Scientist: The binder covers a helix face and the N-terminal strand of BH0643, a UPF0145 protein from Halalkalibacterium halodurans.

The target is: MMIVTTDRIDGYNVKAVKGYVKGSTVQTKHIGRDITAGLKGLVGGEIKGYSEMMDEARKLAIHRMAQDAEAKGANAVIGFRLQTSTVMANAAEIIAYGTAVEVEKE

The starting nanobody, numbered sequentially along its chain, is: DVQLVESGGGLVQAGGSLRLSCAASGFTISTYQMYWGRQAPGKGREWVSGIYGRGGLTAYASSVKGRFTISRDNAKNTLYLQMNNLKPEDTALYYCAKMEFRPARIDDYWGQGTQVTVSS

Co-folded model of the target and the binder:
Amino acid sequence: MMIVTTDRIDGYNVKAVKGYVKGSTVQTKHIGRDITAGLKGLVGGEIKGYSEMMDEARKLAIHRMAQDAEAKGANAVIGFRLQTSTVMANAAEIIAYGTAVEVEKE
Amino acid sequence: DVQLVESGGGLVQAGGSLRLSCAASGFTISTYQMYWGRQAPGKGREWVSGIYGRGGLTAYASSVKGRFTISRDNAKNTLYLQMNNLKPEDTALYYCAKMEFRPARIDDYWGQGTQVTVSS
């Protein structure tokens, strides 16, 4: 499954537009703050525990979007975007979305 | 070379349990996104459960949540699917997959699968 933020894929023609697709995950914030976060700041100020959790959540959301596209008979997603929002006091949603298309090589 | 070998399938009565195994070689499962999919006769492939990244974030299809548990044993380089309270609708070829995120695509590598048949 090709996934690009652009509206086109160089070297490919859009054969069909299959429609809007999305994948999401909701993550709770009840994972306690790592009290060693100051020590993890030695790696450029990144809180590694949260960074790793968010990376996994992004990958899950993107995978769910790809499954939605595959079910519609697409082989690519164009205009791909990621969005996060707070859905409740203790929860955040990560959404991957885009336009599912069938492409063929020029 | 990436190789995934599923085992543990079989015939089981409704309400029963099975544990599927996926032995991986050619890569370290703890560093990749891994998932179980299934394909019933005459139907498309369905994602069942995945385990994501080094931290092991797990997710489940709504149809199996609460009944199935994905896990991995990094020392044995093996992925598992514990299936409880099986239903006839769970009858399918079950396969494991390695998922690799590349800059502009997702690549999937599949095993051959193991058959699960649930009798009513």

Colleague: All structures and binding effects here are computed, so they are plausible estimates rather than measurements.

Scientist: In the binder, Y35 in CDR1 rests on target H63, and F101 in CDR3 on target K59 and I62. Judge Y35S with F101W: does binding drop?

Colleague: Yes, predicted binding drops steeply, and no reliable pose emerges. Serine may leave a gap, or tryptophan may crowd the helix.

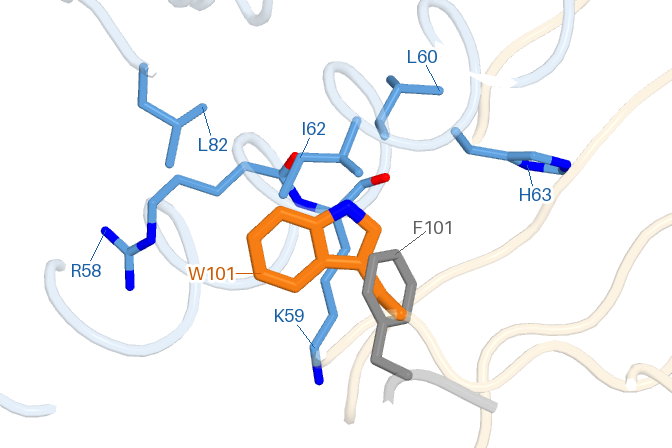
F101W is overlaid on the parent's pose, with the old side chain gray, the new one orange, and target residues including K59 and I62 blue. Dashes in these pictures mark polar contacts in a single prediction; the description keeps to bonds found in a majority of the models.

Scientist: In CDR2, the G55 and L57 backbones hydrogen-bond to target E56, and L57 touches target Q27, E56, A57 and L60. CDR3's R105 lies against target M2. Do G55K, L57K and R105V make a better or worse binder?

Colleague: A much worse one, by prediction, with no clear placement. Lysine may be a poor substitute for leucine's nonpolar packing.

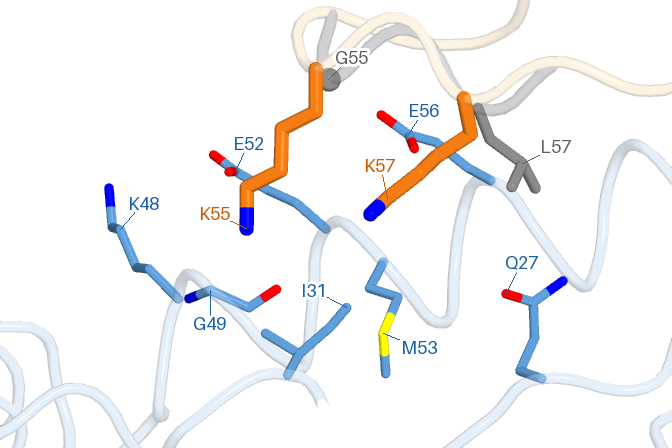
L57K and G55K are overlaid on the parent's pose near target Q27 and E56.

Scientist: CDR2's R54 only grazes target E56. What happens with R54N plus R105V, beside target M2?

Colleague: Modelled binding gets far weaker, and the pose is uncertain. Either lost arginine could be responsible.

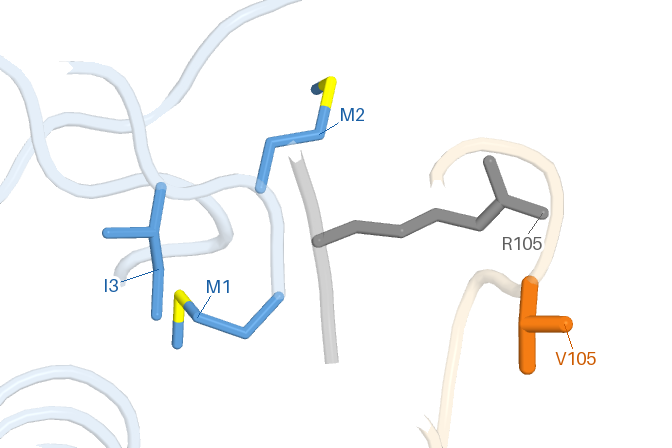
R105V is overlaid on the parent's pose beside target M1, M2 and I3.

Scientist: Up, down or flat after Y35S and R54H, at the binder positions facing target H63 and E56?

Colleague: Far down in the prediction, without a settled pose. Both Y35S variants fare badly, suggesting the ring matters, though neither isolates it.

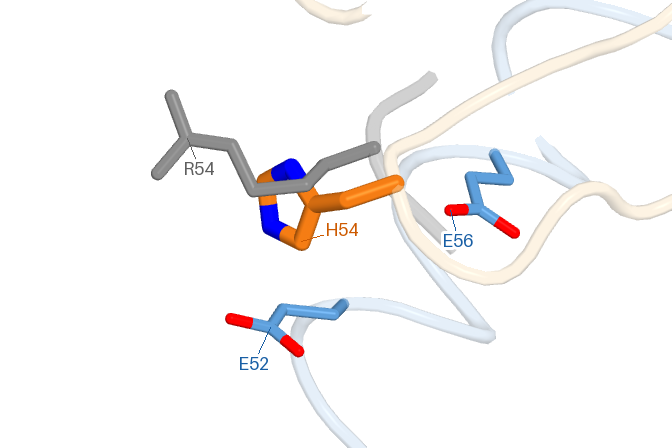
R54H is overlaid on the parent's pose near target E52 and E56.

Scientist: CDR2's Y52 contacts target K59, L60 and H63, hydrogen-bonding to the histidine. Verdict on Y52F with R105V, at the target M2 contact?

Colleague: Predicted to be strongly detrimental, with no dependable pose. Phenylalanine lacks the hydrogen-bonding hydroxyl, but R105V also recurs in poor variants.

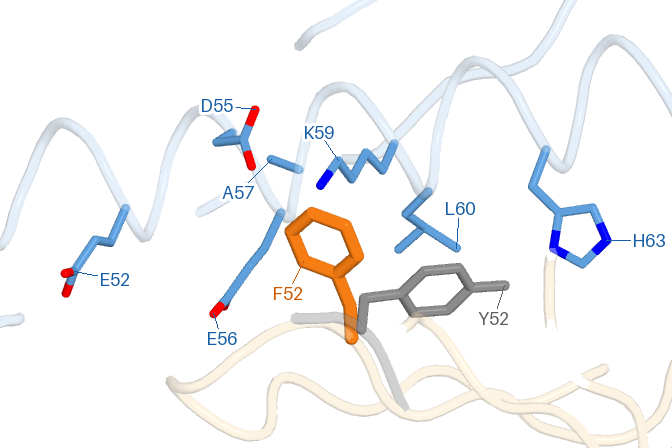
Y52F is overlaid on the parent's pose near target K59, L60 and H63.

Scientist: Binder R54 skims target E56. In CDR3, M99 touches target H63, and A104 pairs backbones with target I3. Are R54S, M99L and A104S together neutral?

Colleague: No, they're predicted to be beneficial, and this variant becomes the parent. All three positions keep their contacts, which leaves the gain unexplained. Perhaps the less flexible leucine settles more readily against target H63.

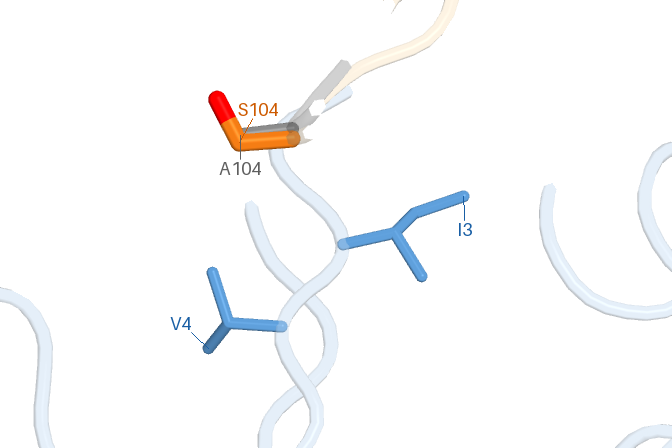
A104S is shown beside target I3 and V4.

Scientist: Binder G55 and L57 still bond to target E56. CDR3's I106 pairs backbones with target M1 and touches target I3, H63 and A66. Does binding drop with G55K, L57I and I106R?

Colleague: Yes, it's expected to drop sharply, and no convincing pose remains. Arginine may bring charge into a largely nonpolar spot.

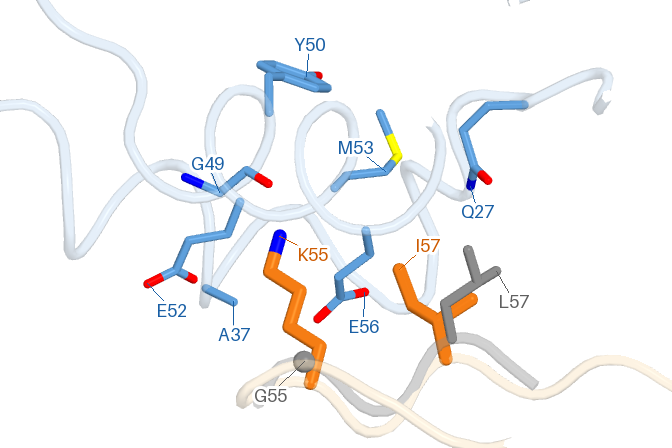
L57I and G55K are overlaid on the parent's pose near target M53 and E56.

Scientist: Binder Y52 and L99 meet target H63, while L57 covers target E56, A57 and L60. Better or worse with Y52P, L57E and L99Y?

Colleague: Far worse, as modelled, with the placement unresolved. Proline removes the aromatic ring, glutamate may repel target E56, and tyrosine may be too bulky.

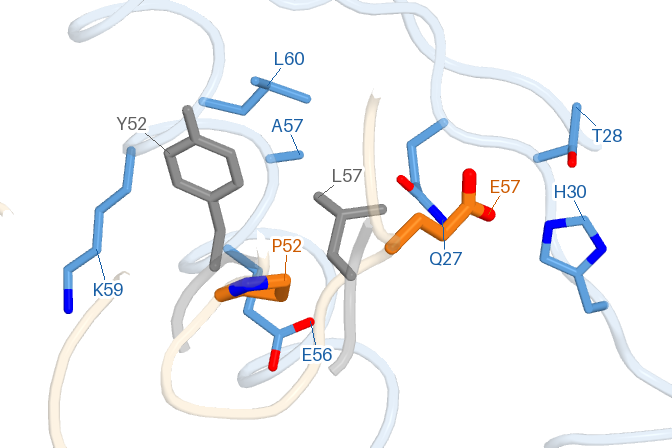
Y52P and L57E are overlaid on the parent's pose near target E56 and L60.

Scientist: What happens with L57N, on that same helix patch, and S104M, where the binder pairs with target I3?

Colleague: Predicted binding gets weaker. Binder M104 keeps the backbone bond. N57 still touches target E56 but loses its bond there and its packing against target A57 and L60, so the polar asparagine is the likelier cause.

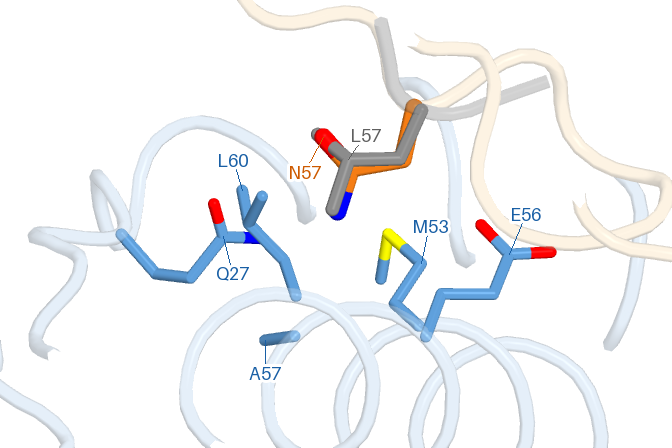
L57N is shown with target E56, A57 and L60.

Scientist: Binder Y52 bonds to target H63, and G55 to target E56. Up, down or flat after Y52H and G55R?

Colleague: Computed binding is far down, with no trustworthy pose. Histidine may not match tyrosine's reach, and arginine may distort the glycine-rich turn.

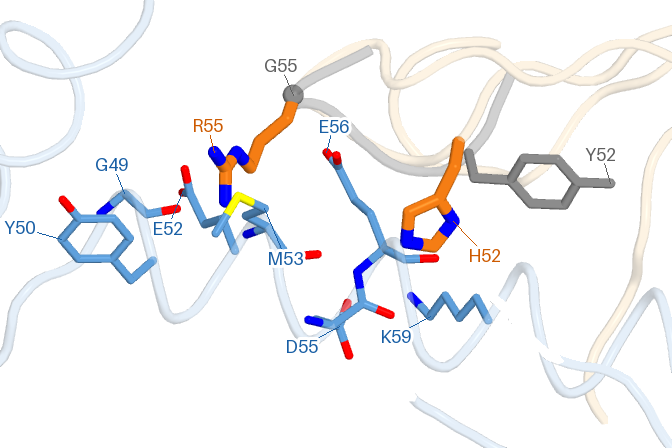
Y52H and G55R are overlaid on the parent's pose near target E56 and K59.

Scientist: Verdict on G55A, L99V and S104D, where the parent contacts target E56, H63 and I3, respectively?

Colleague: Heavily detrimental in the prediction, leaving the pose in doubt. Even alanine might strain the turn, though the shorter valine or the new charge could also contribute.

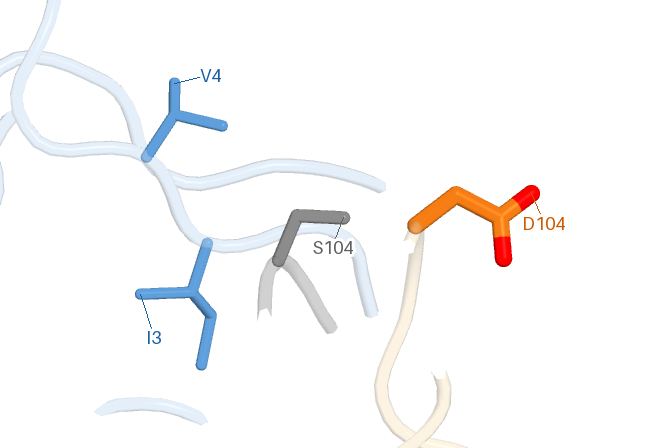
S104D is overlaid on the parent's pose beside target I3 and V4.

Scientist: G55S and L57T change two binder residues whose backbones hold target E56. Is that pair neutral?

Colleague: No, it's predicted to be very detrimental, with no clear docking. Glycine may allow a backbone shape that other residues resist, and threonine offers less nonpolar surface than leucine.

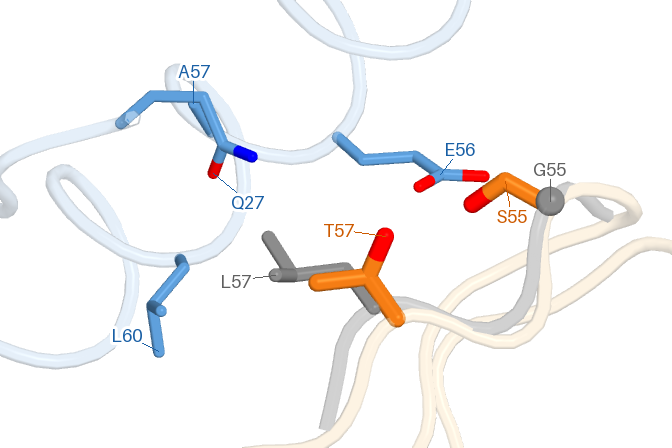
L57T and G55S are overlaid on the parent's pose near target E56, A57 and L60.

Scientist: CDR1's Y32 has no consistent target contact, and binder S104 pairs with target I3. Judge Y32A with S104G: does binding drop?

Colleague: No, predicted binding climbs, and this becomes the parent. Binder G104 keeps the backbone bond, while R105 loses its contact with target M2. The contacts don't explain the gain, and either mutation could be behind it.

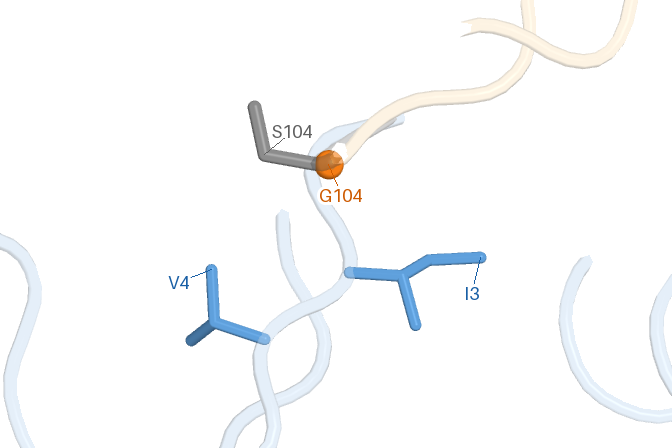
S104G is shown next to target I3 and V4.

Scientist: Binder G55 bonds to target E56, CDR2's A59 touches target L60, and I106 meets target M1 and I3. Do G55Y, A59V and I106W make a better or worse binder?

Colleague: A far worse one is predicted, with no reliable placement. All three side chains grow, so crowding is plausible.

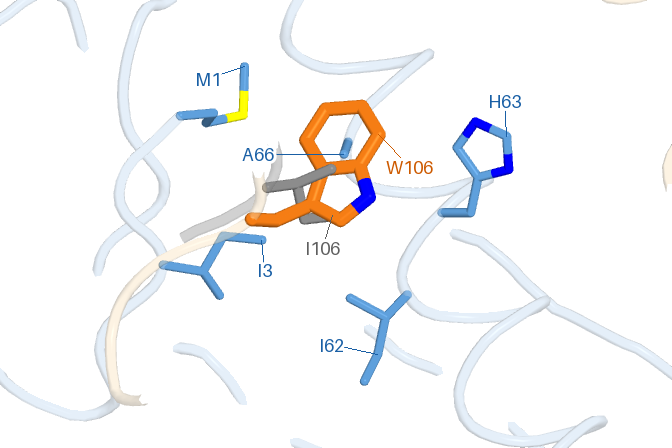
I106W is shown among target M1, I3, I62 and A66.

Scientist: CDR1's Q33 leans on target K59, and binder L99 on target H63. What happens with Q33D and L99I?

Colleague: Modelled binding weakens. Both contacts persist, and D33 adds a salt bridge to target K59, but binder S54, G56 and L57 lose their backbone bonds to target E56. Those losses probably outweigh the new charge pair.

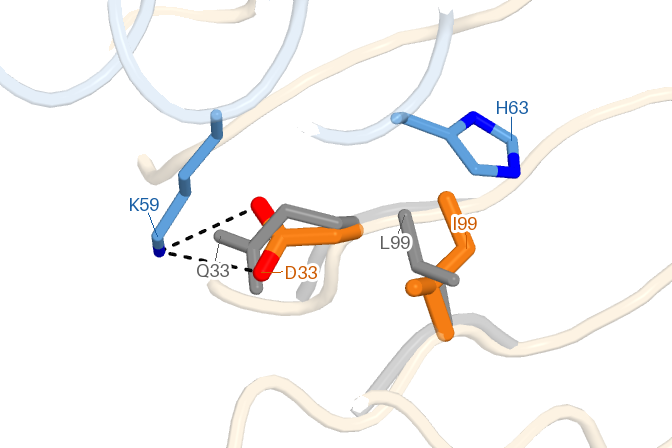
Q33D and L99I are shown with target K59 and H63.

Scientist: Binder F101 covers target K59 and I62, and I106 sits against target I3 while bonding to M1. Up, down or flat after F101W and I106E?

Colleague: Steeply down, by prediction, and the pose is unclear. Burying glutamate is probably costly, and F101W also appears in an earlier poor round.

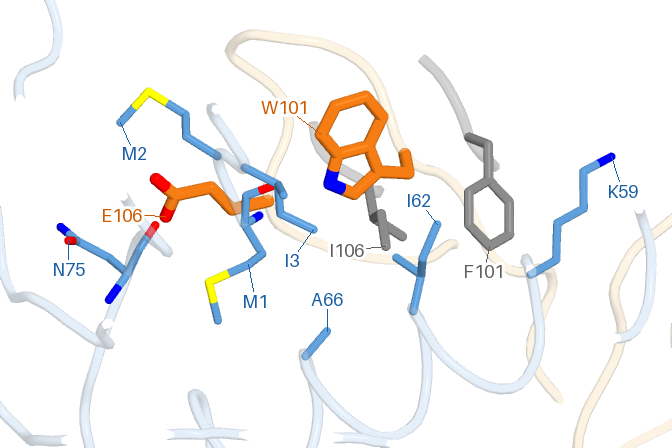
F101W and I106E are overlaid on the parent's pose near target I3, K59 and I62.

Scientist: CDR2's G53 just brushes target E56, while binder G104 and I106 pair with target I3 and M1. Verdict on G53F, G104S and I106V?

Colleague: Expected to be severely detrimental, with no firm pose. An earlier parent tolerates S104, so suspicion falls more on the bulky phenylalanine or the shorter valine.

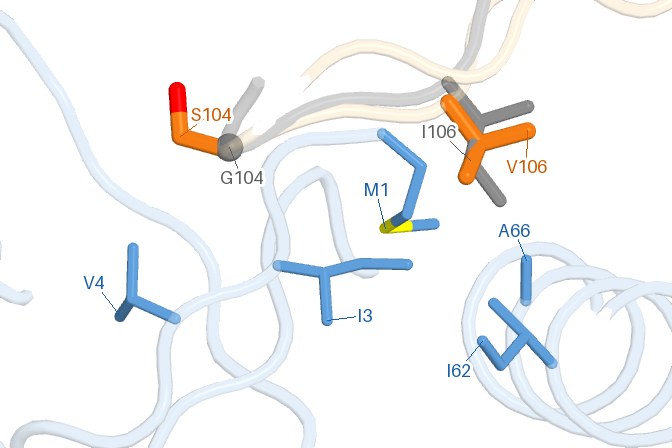
I106V and G104S are shown near target M1, I3 and V4.

Scientist: Which design ranks highest overall?

Colleague: The one carrying Y32A, R54S, M99L and A104G. Its predicted binding is far better than the start's, with moderate confidence in the interface.

Its sequence is: DVQLVESGGGLVQAGGSLRLSCAASGFTISTAQMYWGRQAPGKGREWVSGIYGSGGLTAYASSVKGRFTISRDNAKNTLYLQMNNLKPEDTALYYCAKLEFRPGRIDDYWGQGTQVTVSS

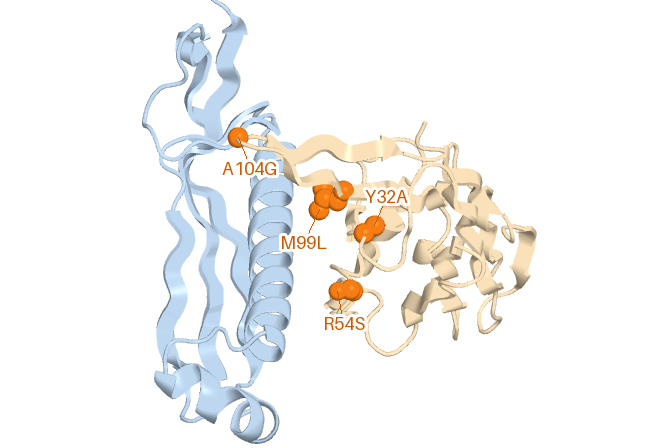
The whole final complex shows the target in pale blue and the binder in pale orange, with side chains that differ from the start as orange spheres.

Scientist: So what does this target want from a binder?

Colleague: The predictions favor backbone hydrogen bonds at two sites: binder residues 54 to 57 around target E56, and binder G104 and I106 along target I3 and M1. That suggests keeping glycine at 55, with small residues at 54 and 104.

They also favor aromatic and aliphatic packing. Binder Y35, Y52 and L99 surround target H63, with Y52 hydrogen-bonding to it. Binder L57 and A59 cover target L60, F101 meets target K59 and I62, I106 rests on target I3, and framework W47 touches target Q67. Binder Q33 adds an uncharged contact with target K59.

They argue against polar or charged side chains at binder 57 and 106, extra bulk in the CDR2 turn, and a salt bridge gained at the cost of backbone bonds. Every round combines mutations, so each single-position preference remains an inference.